# Substitutions in an antibody Fv directed at a STAS domain

The target was a STAS domain-containing protein from Oceanospirillaceae: MAMASLDGQSISLQGDLKFPNIVNLRKQVEGFLGSLSGEVVVDFSSVDAVDSSAVSFWLCCLRFSQRNGTQLKALNMPKDMQGIIRLVGLDDKIN

The starting Fv had these heavy and light variable domains: VH: QVQLVQSGAEVKKPGASVKVSCKASGYTFTSYDMNWVRQAPGQGLEWIGVIRPSYDRTWLDQKFKDRVTITVDKSTSTAYMELSSLRSEDTAVYYCARAERGQKYMSYWGQGTLVTVSS VL: EIVLTQSPATLSLSPGERATLSCRASESVGAGGYVQLNWFQQKPGQPPKLLIHAASTLASGVPSRFSGSGSGTDFTLTISSLEPEDFAVYFCQQSYINPLTFGGGTKVEIK

Co-folded model of the target and the binder:
């Protein structure tokens, strides 16, 4: 199970960022991002587990934000997720 | 006490350019996005684009991309919208409209500037 | 871009009557209960005035006779009992995805 919550300009993620949970999580996060402008913090501190779909989730969030006037900043991204990003050669997309 | 005061009405010939100003007061200018919206006579509202003054960054509707420049002067708390290569269908009232902090909906509007394009 | 279709185009009513205005979006204007559908009132010679944001949240100073509802693609503005000052044009607007777009408007006029 994965879910997101919004508090001001901060989006908190929790649970397992894995397929298929990521599908609904992306919809929740895009809903929040569409309501905001400016700098938005995405806090991963409550994330329990990730798989490679978490990377594609993050890239989709960055693309959505770039189109719609938000700038994302990741906080507490799990080392597993950072490792997957590095393994596929996308180090500059971590933050 | 938020106030947006726009420049006066303009009459232009086709092919000319117009630059509309919007002077803001009563708030921290760089903390809020400024939108530009137009309304042709008897018609609905059309979003042109938005600027974030703190980053001097703009987002424009694609149909205006090649003809519109949106800018700010932070020292005077003034936003500008310049529309080039004017056509008769550009005749409209042009509004500046401030979004709420961290939001995209527009809560404060200028009085409007009528731009008339006639041959 | 998201197209907003308002109906009816004109609503002819008397003071004291209930007005119900519809706005339909060509695609969702939000997710997870967070919708970015706003309502504006415009009187002749005046700029638009924000009435409602996030589908149902009244803007500051707006009378409680105004209410908004809806989700996904179907939205409604309700004026519970029309006052003389409520005869105006009403626009819906989505602020979810750029470009921001407005509906064509509903004119509420005196019968």
């Amino acid at each position: 199970m994965a879910m997101a919550s919004l508090d001001g300009q901060s989006i908190s993620l929790q649970g397992d960022l894995k397929f298929p949970n990521i599908v609904n999580l992306r919809k929740q996060v895009e809903g929040f991002l569409g309501s905001l402008s400016g700098e938005v913090v995405v806090d991963f501190s409550s994330v329990d587990a990730v798989d490679s779909s978490a990377v594609s989730f993050w890239l989709c969030c960055l693309r959505f934000s770039q189109r719609n006037g938000t700038q994302l900043k990741a906080l507490n991204m799990p080392k597993d997720m950072q490792g997957i990003i590095r393994l596929v050669g996308l180090d500059d997309k971590i933050n | 006490q938020v106030q947006l005061v726009q420049s006066g009405a303009e009459v232009k010939k086709p092919g000319a350019s117009v630059k509309v100003s919007c002077k803001a007061s009563g708030y921290t200018f760089t903390s809020y996005d400024m939108n530009w919206v137009r309304q042709a006579p008897g018609q609905g509202l059309e979003w042109i684009g938005v600027i974030r003054p703190s980053y001097d960054r703009t987002w424009l509707d694609q149909k205006f991309k090649d003809r519109v420049t949106i800018t700010v002067d932070k020292s005077t708390s003034t936003a500008y919208m310049e529309l080039s290569s004017l056509r008769s269908e550009d005749t409209a009232v042009y509004y500046c409209a401030r979004a709420e902090r961290g939001q995209k909906y527009m809560s404060y509007w200028g009085q409007g500037t009528l731009v008339t394009v006639s041959s | 871009e998201i197209v907003l279709t308002q109906s009816p185009a004109t609503l002819s009513l008397s003071p004291g009557e209930r007005a119900t205005l519809s706005c339909r979006a060509s695609e969702s204007v939000g997710a997870g209960g967070y919708v970015q559908l706003n309502w504006f009132q415009q009187k002749p010679g005046q700029p638009p005035k924000l009435l409602i944001h996030a589908a149902s949240t009244l803007a500051s100073g707006v009378p409680s006779r105004f209410s908004g509802s809806g989700s996904g693609t179907d939205f409604t503005l309700t004026i519970s009992s029309l006052e003389p000052e409520d005869f105006a044009v009403y626009f819906c607007q989505q602020s979810y995805i750029n470009p921001l777009t407005f509906g064509g408007g509903t004119k509420v006029e005196i019968k």

The site comprised helical target residues from Lys27 to Ser35 and from Phe64 to Asn68, neighbouring loop residues including Gln9, Leu36, Ser37 and Gly69, and strand residues such as Glu39 and Gln71. Numbering is sequential along each chain and follows no antibody scheme.

All structures and binding changes were computed, and none was checked by experiment. Each variant was built on, and compared with, the best design so far, termed the incumbent.

## Heavy Gln103→Arg

Predicted binding was much stronger with this CDR-H3 substitution, and the variant became the incumbent. The glutamine had hydrogen-bonded through its backbone to target Ser37. Arginine instead hydrogen-bonded to target Gln9 and lay against Leu36. Its length probably let it offer a polar tip to one loop and an aliphatic stem to the other.

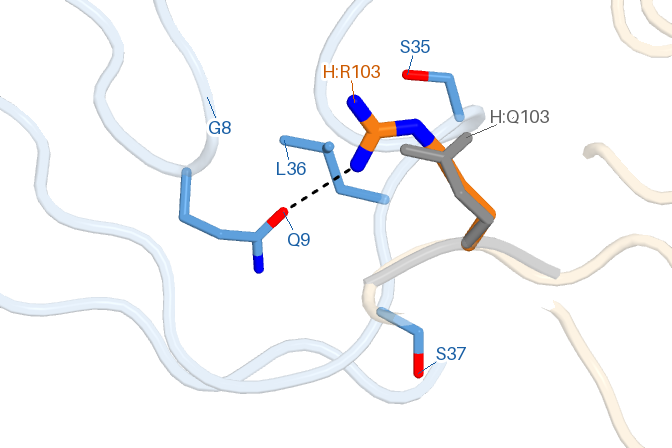
Heavy Gln103→Arg near target Gln9, Leu36 and Ser37, with the old side chain gray, the new one orange and target residues blue. These views use one predicted model apiece and draw its polar contacts as dashes; only those that persist from model to model count as bonds in the text.

## Heavy Lys104→Phe, light Gln36→Pro and light Asn98→Arg

Computed binding fell sharply, and no reliable complex was obtained. In the incumbent, heavy Lys104 rested on target Leu36, light Gln36 on Ser35, and light Asn98 hydrogen-bonded to Arg67 and Asn68. An arginine beside target Arg67 could have been repelled, but the individual effects were not separable.

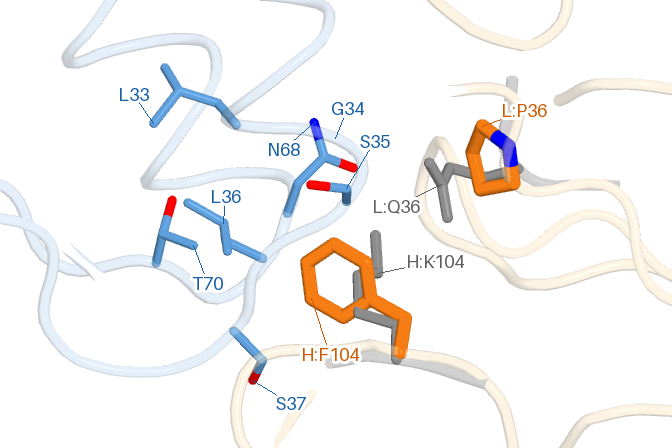
Heavy Lys104→Phe and light Gln36→Pro, overlaid on the earlier pose near target Ser35, Leu36 and Asn68.

## Heavy Trp59→Ser, heavy Gly102→Leu and light Ala31→Trp

This variant was expected to be a far weaker binder, and its placement was uncertain. Heavy Trp59 had covered target Gly69 and hydrogen-bonded to the Gln66 backbone. Heavy Gly102 had paired backbone to backbone with target Ser37, and light Ala31 had touched Lys27. Added bulk at either small residue may have obstructed a close approach.

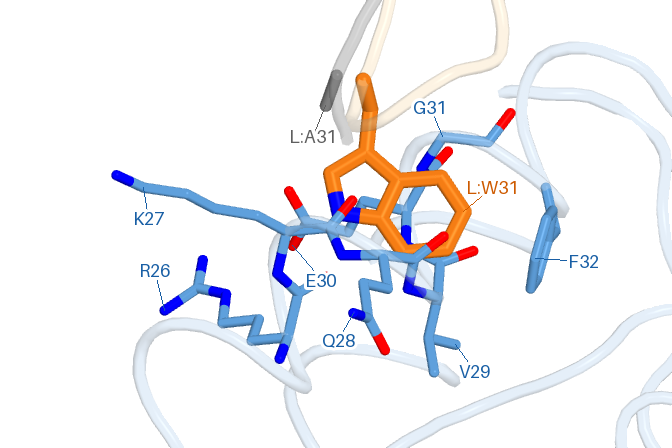
Light Ala31→Trp, overlaid on the earlier pose near target Lys27, Gln28 and Gly31.

## Light Gln36→Ile, light Tyr96→Asp and light Ile97→Leu

Predicted binding was much weaker, with no dependable pose. Light Gln36 had contacted target Ser35, while in CDR-L3 Tyr96 lay across target Gly34 and Phe64, and Ile97 also met Phe64. Exchanging an aromatic ring for a short carboxylate beside this nonpolar surface was a plausible cause, though not an isolated one.

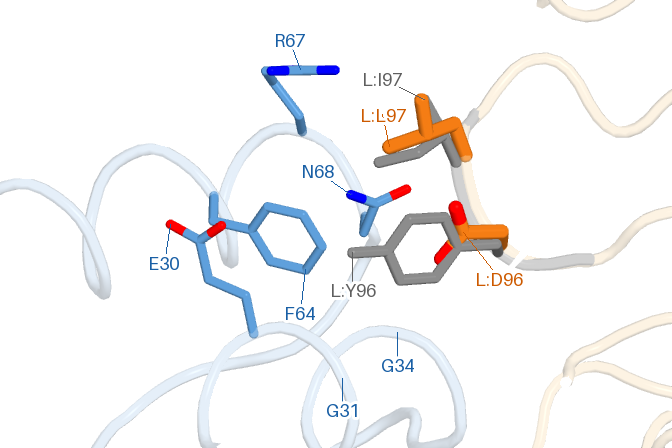
Light Tyr96→Asp and Ile97→Leu near target Gly34, Phe64 and Arg67.

## Heavy Tyr55→Arg, heavy Arg103→His and light Tyr96→Thr

Together these substitutions drove computed binding far down, and the Fv could not be placed with confidence. They replaced the residues that met target Gln71 (heavy Tyr55), Gln9 and Leu36 (heavy Arg103), and Gly34 and Phe64 (light Tyr96). With three separate patches disturbed, no single cause could be assigned.

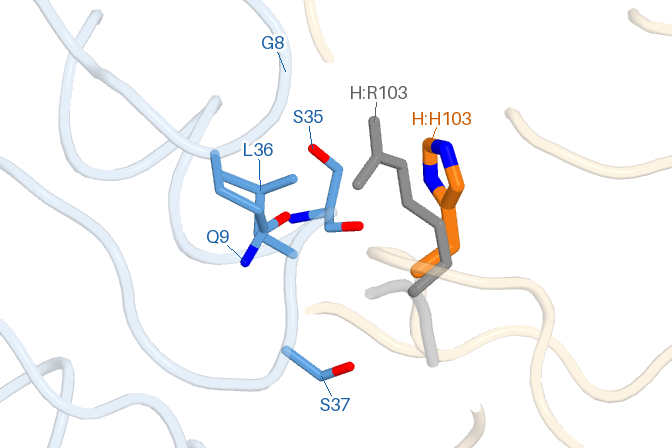
Heavy Arg103→His near target Gln9, Leu36 and Ser37.

## Heavy Lys104→Arg, light Gly32→Ala and light Ser95→Thr

The variant was expected to be a stronger binder, and all three substitutions were carried forward. Where lysine had rested on target Leu36, heavy Arg104 also reached Ser35 and Asn68 and hydrogen-bonded to the Gly34 backbone. Guanidinium groups are well suited to exposed carbonyls near a helix end. Light Ala32 settled against target Lys27 and Gln28, which glycine had only grazed, whereas light Thr95, like serine, scarcely reached Gly34.

Elsewhere, light Gln36 gained contact with target Gly34 and light Tyr96 gained a backbone hydrogen bond to Asn68, while heavy Arg52 and Trp59 lost hydrogen bonds. Credit could not be apportioned among the substitutions.

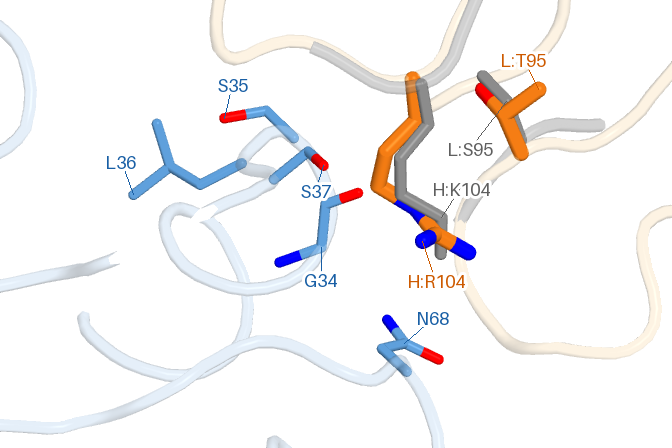
Heavy Lys104→Arg and light Ser95→Thr near target Gly34, Ser35, Leu36 and Asn68.

## Heavy Arg104→Phe

This substitution alone made predicted binding much weaker and left no credible pose. A phenyl ring cannot donate arginine's hydrogen bond to the target Gly34 backbone, and it may have been too rigid to fit among Ser35, Leu36 and Asn68.

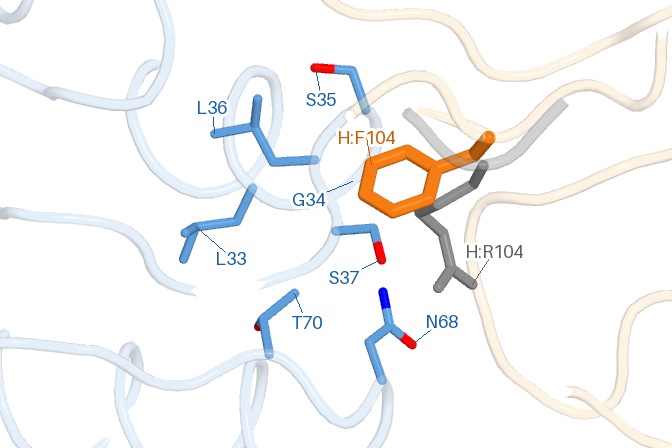
Heavy Arg104→Phe, overlaid on the earlier pose near target Gly34, Ser35, Leu36 and Asn68.

## Heavy Tyr55→Asn, heavy Arg103→Met and light Tyr96→Lys

Computed binding dropped steeply, and the complex was unresolved. Heavy Tyr55 had only brushed target Glu39, so the other positions seemed likelier causes. Methionine lacked the polar tip with which heavy Arg103 engaged target Gln9, and lysine lacked the flat face that light Tyr96 presented to Gly34 and Phe64.

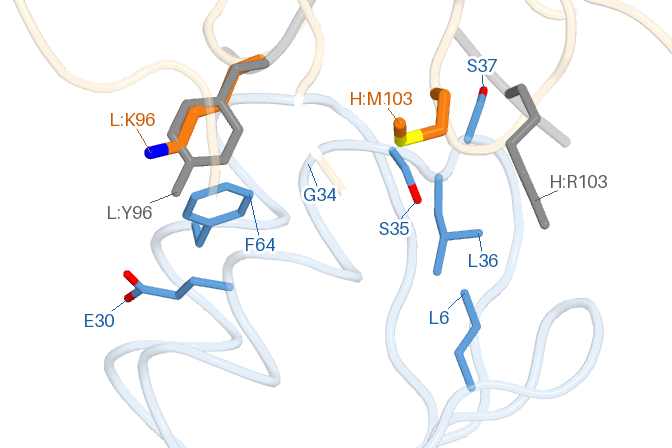
Light Tyr96→Lys and heavy Arg103→Met, overlaid on the earlier pose near target Gly34, Leu36 and Phe64.

## Light Ala31→Leu

Predicted binding was weaker with leucine at this CDR-L1 position. Alanine had sat against target Lys27, whereas leucine only skimmed Gln28, Gly31 and Phe32. Heavy Arg52 regained hydrogen bonds to target Ser37 and Gly69, but light Ala32 lost Lys27, heavy Arg103 lost Leu36, and heavy Arg104 lost its bond to Gly34. The larger side chain apparently shifted the Fv on the helix.

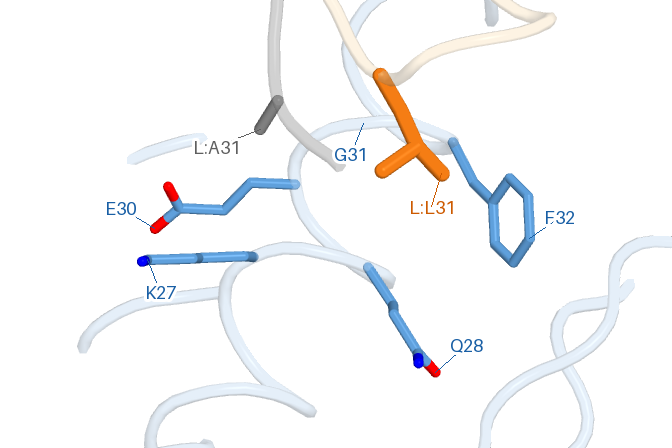
Light Ala31→Leu near target Lys27, Gln28, Gly31 and Phe32.

## Heavy Arg52→Ser, heavy Trp59→Asn and light Ile97→Val

Computed binding went up, and this variant replaced the incumbent. In CDR-H2, Ser52 gave up arginine's contact with target Gly38, and Asn59 only grazed Arg67, Asn68 and Gly69, the last of which tryptophan had covered. Light Val97 kept isoleucine's contacts with target Phe64 and Arg67.

Heavy Arg57 now met target Gln71 and heavy Arg103 added a backbone hydrogen bond to Ser37, although heavy Asp33 lost its bond to that serine. Smaller side chains may have let the loops settle, but the contacts did not clearly explain the gain.

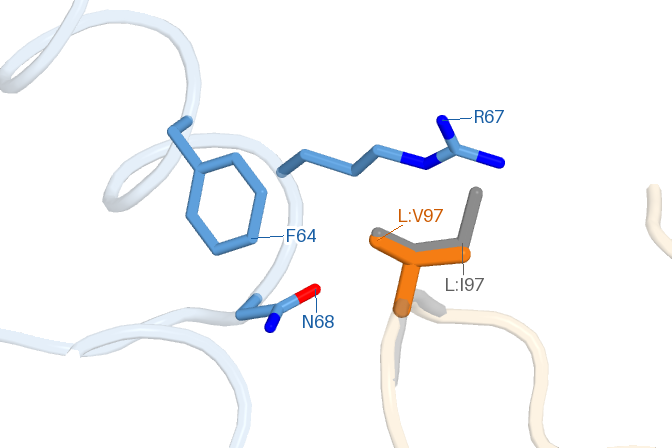
Light Ile97→Val near target Phe64, Arg67 and Asn68.

## Heavy Arg103→Ser, light Ala31→Ser and light Tyr34→Phe

A much weaker binder was expected here, and no trustworthy pose emerged. Serine was probably too short to span target Gln9 and Leu36 as heavy Arg103 had. The light-chain substitutions were subtler, adding a hydroxyl beside target Lys27 and removing one from the ring on Gly31 and Phe32, but could also have contributed.

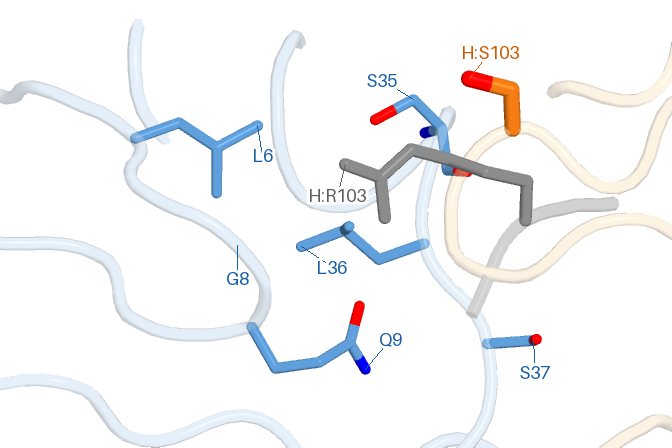
Heavy Arg103→Ser, overlaid on the earlier pose near target Gln9, Leu36 and Ser37.

## Heavy Arg104→Asn

With asparagine, computed binding went down greatly and the binding mode became uncertain. Polarity alone evidently did not replace arginine's contacts from target Gly34 to Leu36 and with Asn68. Since lysine had been tolerated and phenylalanine had not, the position seemed to require a long, flexible, positively charged side chain.

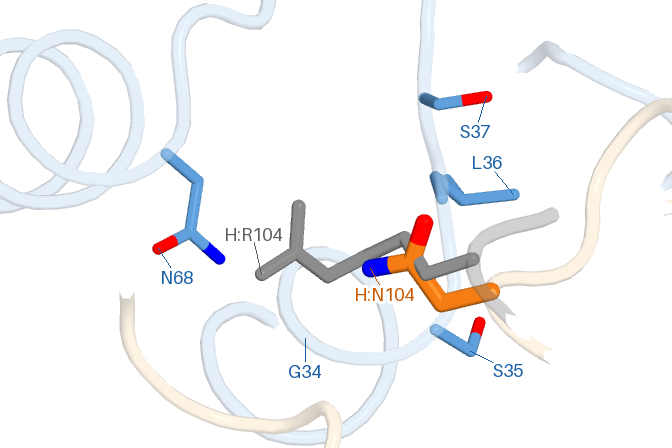
Heavy Arg104→Asn, overlaid on the earlier pose near target Gly34, Ser35, Leu36 and Asn68.

## Heavy Asp33→Gln, heavy Arg104→Tyr and light Val97→Thr

Predicted binding was far weaker, without a well-defined complex. Heavy Asp33 in CDR-H1 had made only marginal contact with target Ser37, and threonine brought a hydroxyl to the light-chain position facing Phe64 and Arg67. Losing heavy Arg104 may have been sufficient, given the single substitutions there.

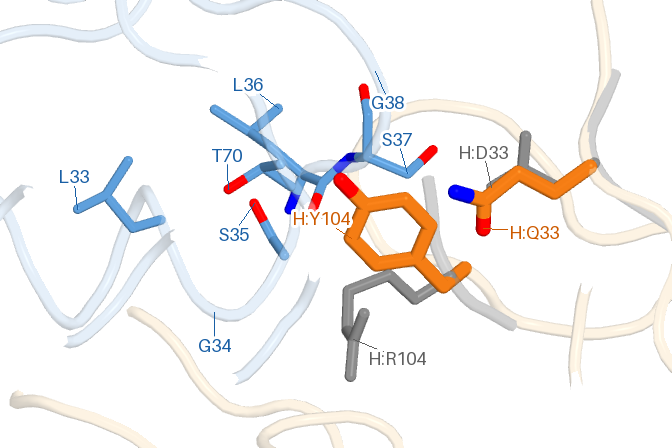
Heavy Arg104→Tyr and Asp33→Gln, overlaid on the earlier pose near target Gly34, Leu36 and Ser37.

## Heavy Tyr55→Thr, heavy Arg103→His and light Thr95→Val

This variant was expected to be a weaker binder. Heavy Thr55 lost tyrosine's contact with target Glu39, while light Val95 remained marginal to Gly34. Heavy His103 kept the backbone bond to target Ser37 but exchanged Gln9 and Leu36 for a hydrogen bond to the Ser35 backbone. Heavy Asn59 gained a bond to target Arg67, yet heavy Arg104 left Ser35 and light Ala32 left Lys27. Histidine was thus compatible with a bound pose, suggesting that it had not been solely responsible for the earlier, larger decline.

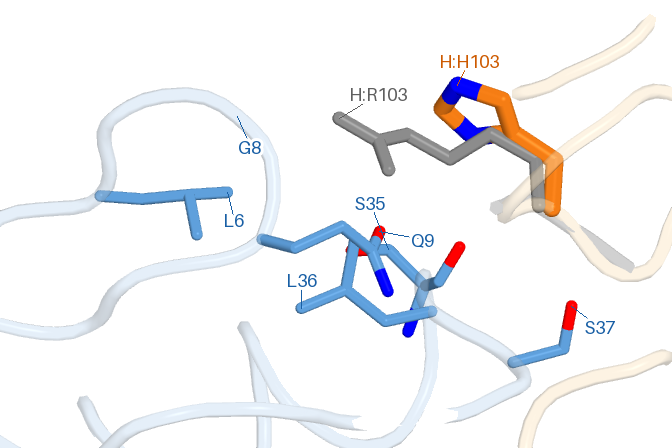
Heavy Arg103→His near target Gln9, Ser35, Leu36 and Ser37.

## Heavy Asp33→Tyr, heavy Arg103→Thr and light Tyr96→Asn

Computed binding declined severely, and no convincing pose was found. The variant added bulk beside target Ser37, shortened the side chain reaching Gln9 and Leu36, and removed the ring on Gly34 and Phe64. Any of these could have mattered.

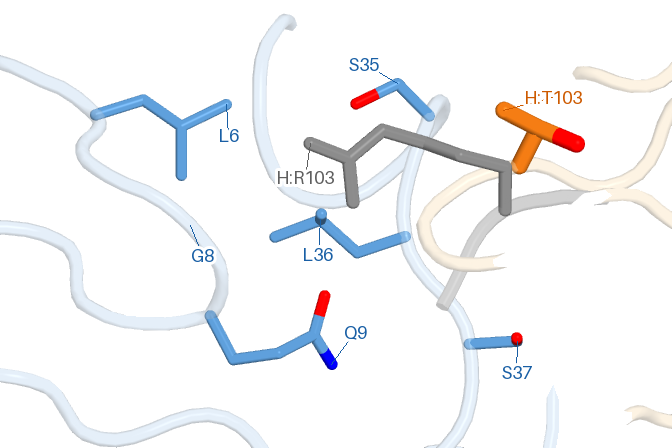
Heavy Arg103→Thr, overlaid on the earlier pose near target Gln9, Leu36 and Ser37.

## The resulting design

The best design carried heavy Ser52, Asn59, Arg103 and Arg104 with light Ala32, Thr95 and Val97. Its interface was confidently modelled, and its predicted binding was much stronger than that of the starting Fv.

Its sequences were: VH: QVQLVQSGAEVKKPGASVKVSCKASGYTFTSYDMNWVRQAPGQGLEWIGVISPSYDRTNLDQKFKDRVTITVDKSTSTAYMELSSLRSEDTAVYYCARAERGRRYMSYWGQGTLVTVSS VL: EIVLTQSPATLSLSPGERATLSCRASESVGAAGYVQLNWFQQKPGQPPKLLIHAASTLASGVPSRFSGSGSGTDFTLTISSLEPEDFAVYFCQQTYVNPLTFGGGTKVEIK

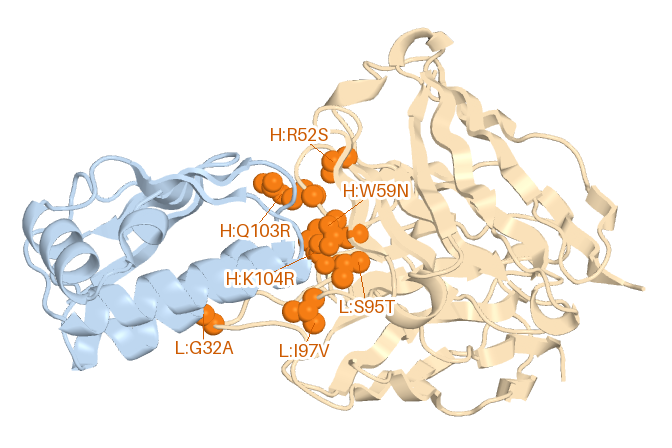
The final complex, with the target pale blue, the binder pale orange and side chains differing from the start as orange spheres.

## Requirements of the site

The predictions favored arginines at heavy 103 and 104, the first bridging target Gln9 and Leu36, the second engaging the Gly34 backbone, Ser35, Leu36 and Asn68. Single substitutions supported arginine over glutamine at 103, and over phenylalanine or asparagine at 104. Beside them, heavy Gly102 paired with the target Ser37 backbone.

In the light chain, the predictions favored small residues at 31 and 32 against target Lys27 and Gln28, tyrosine at 96 over Gly34 and Phe64, and a compact hydrophobic residue at 97. Light Tyr34 and Gln36 lined the target helix from Gly31 to Ser35, and light Asn98 hydrogen-bonded to Arg67 and Asn68. Apart from position 31, these preferences rested on contacts and combined substitutions. Large side chains appeared dispensable at heavy 52 and 59. The changes to avoid were shorter or aromatic residues in place of the CDR-H3 arginines, bulk at light 31 and, less certainly, loss of the ring at light 96.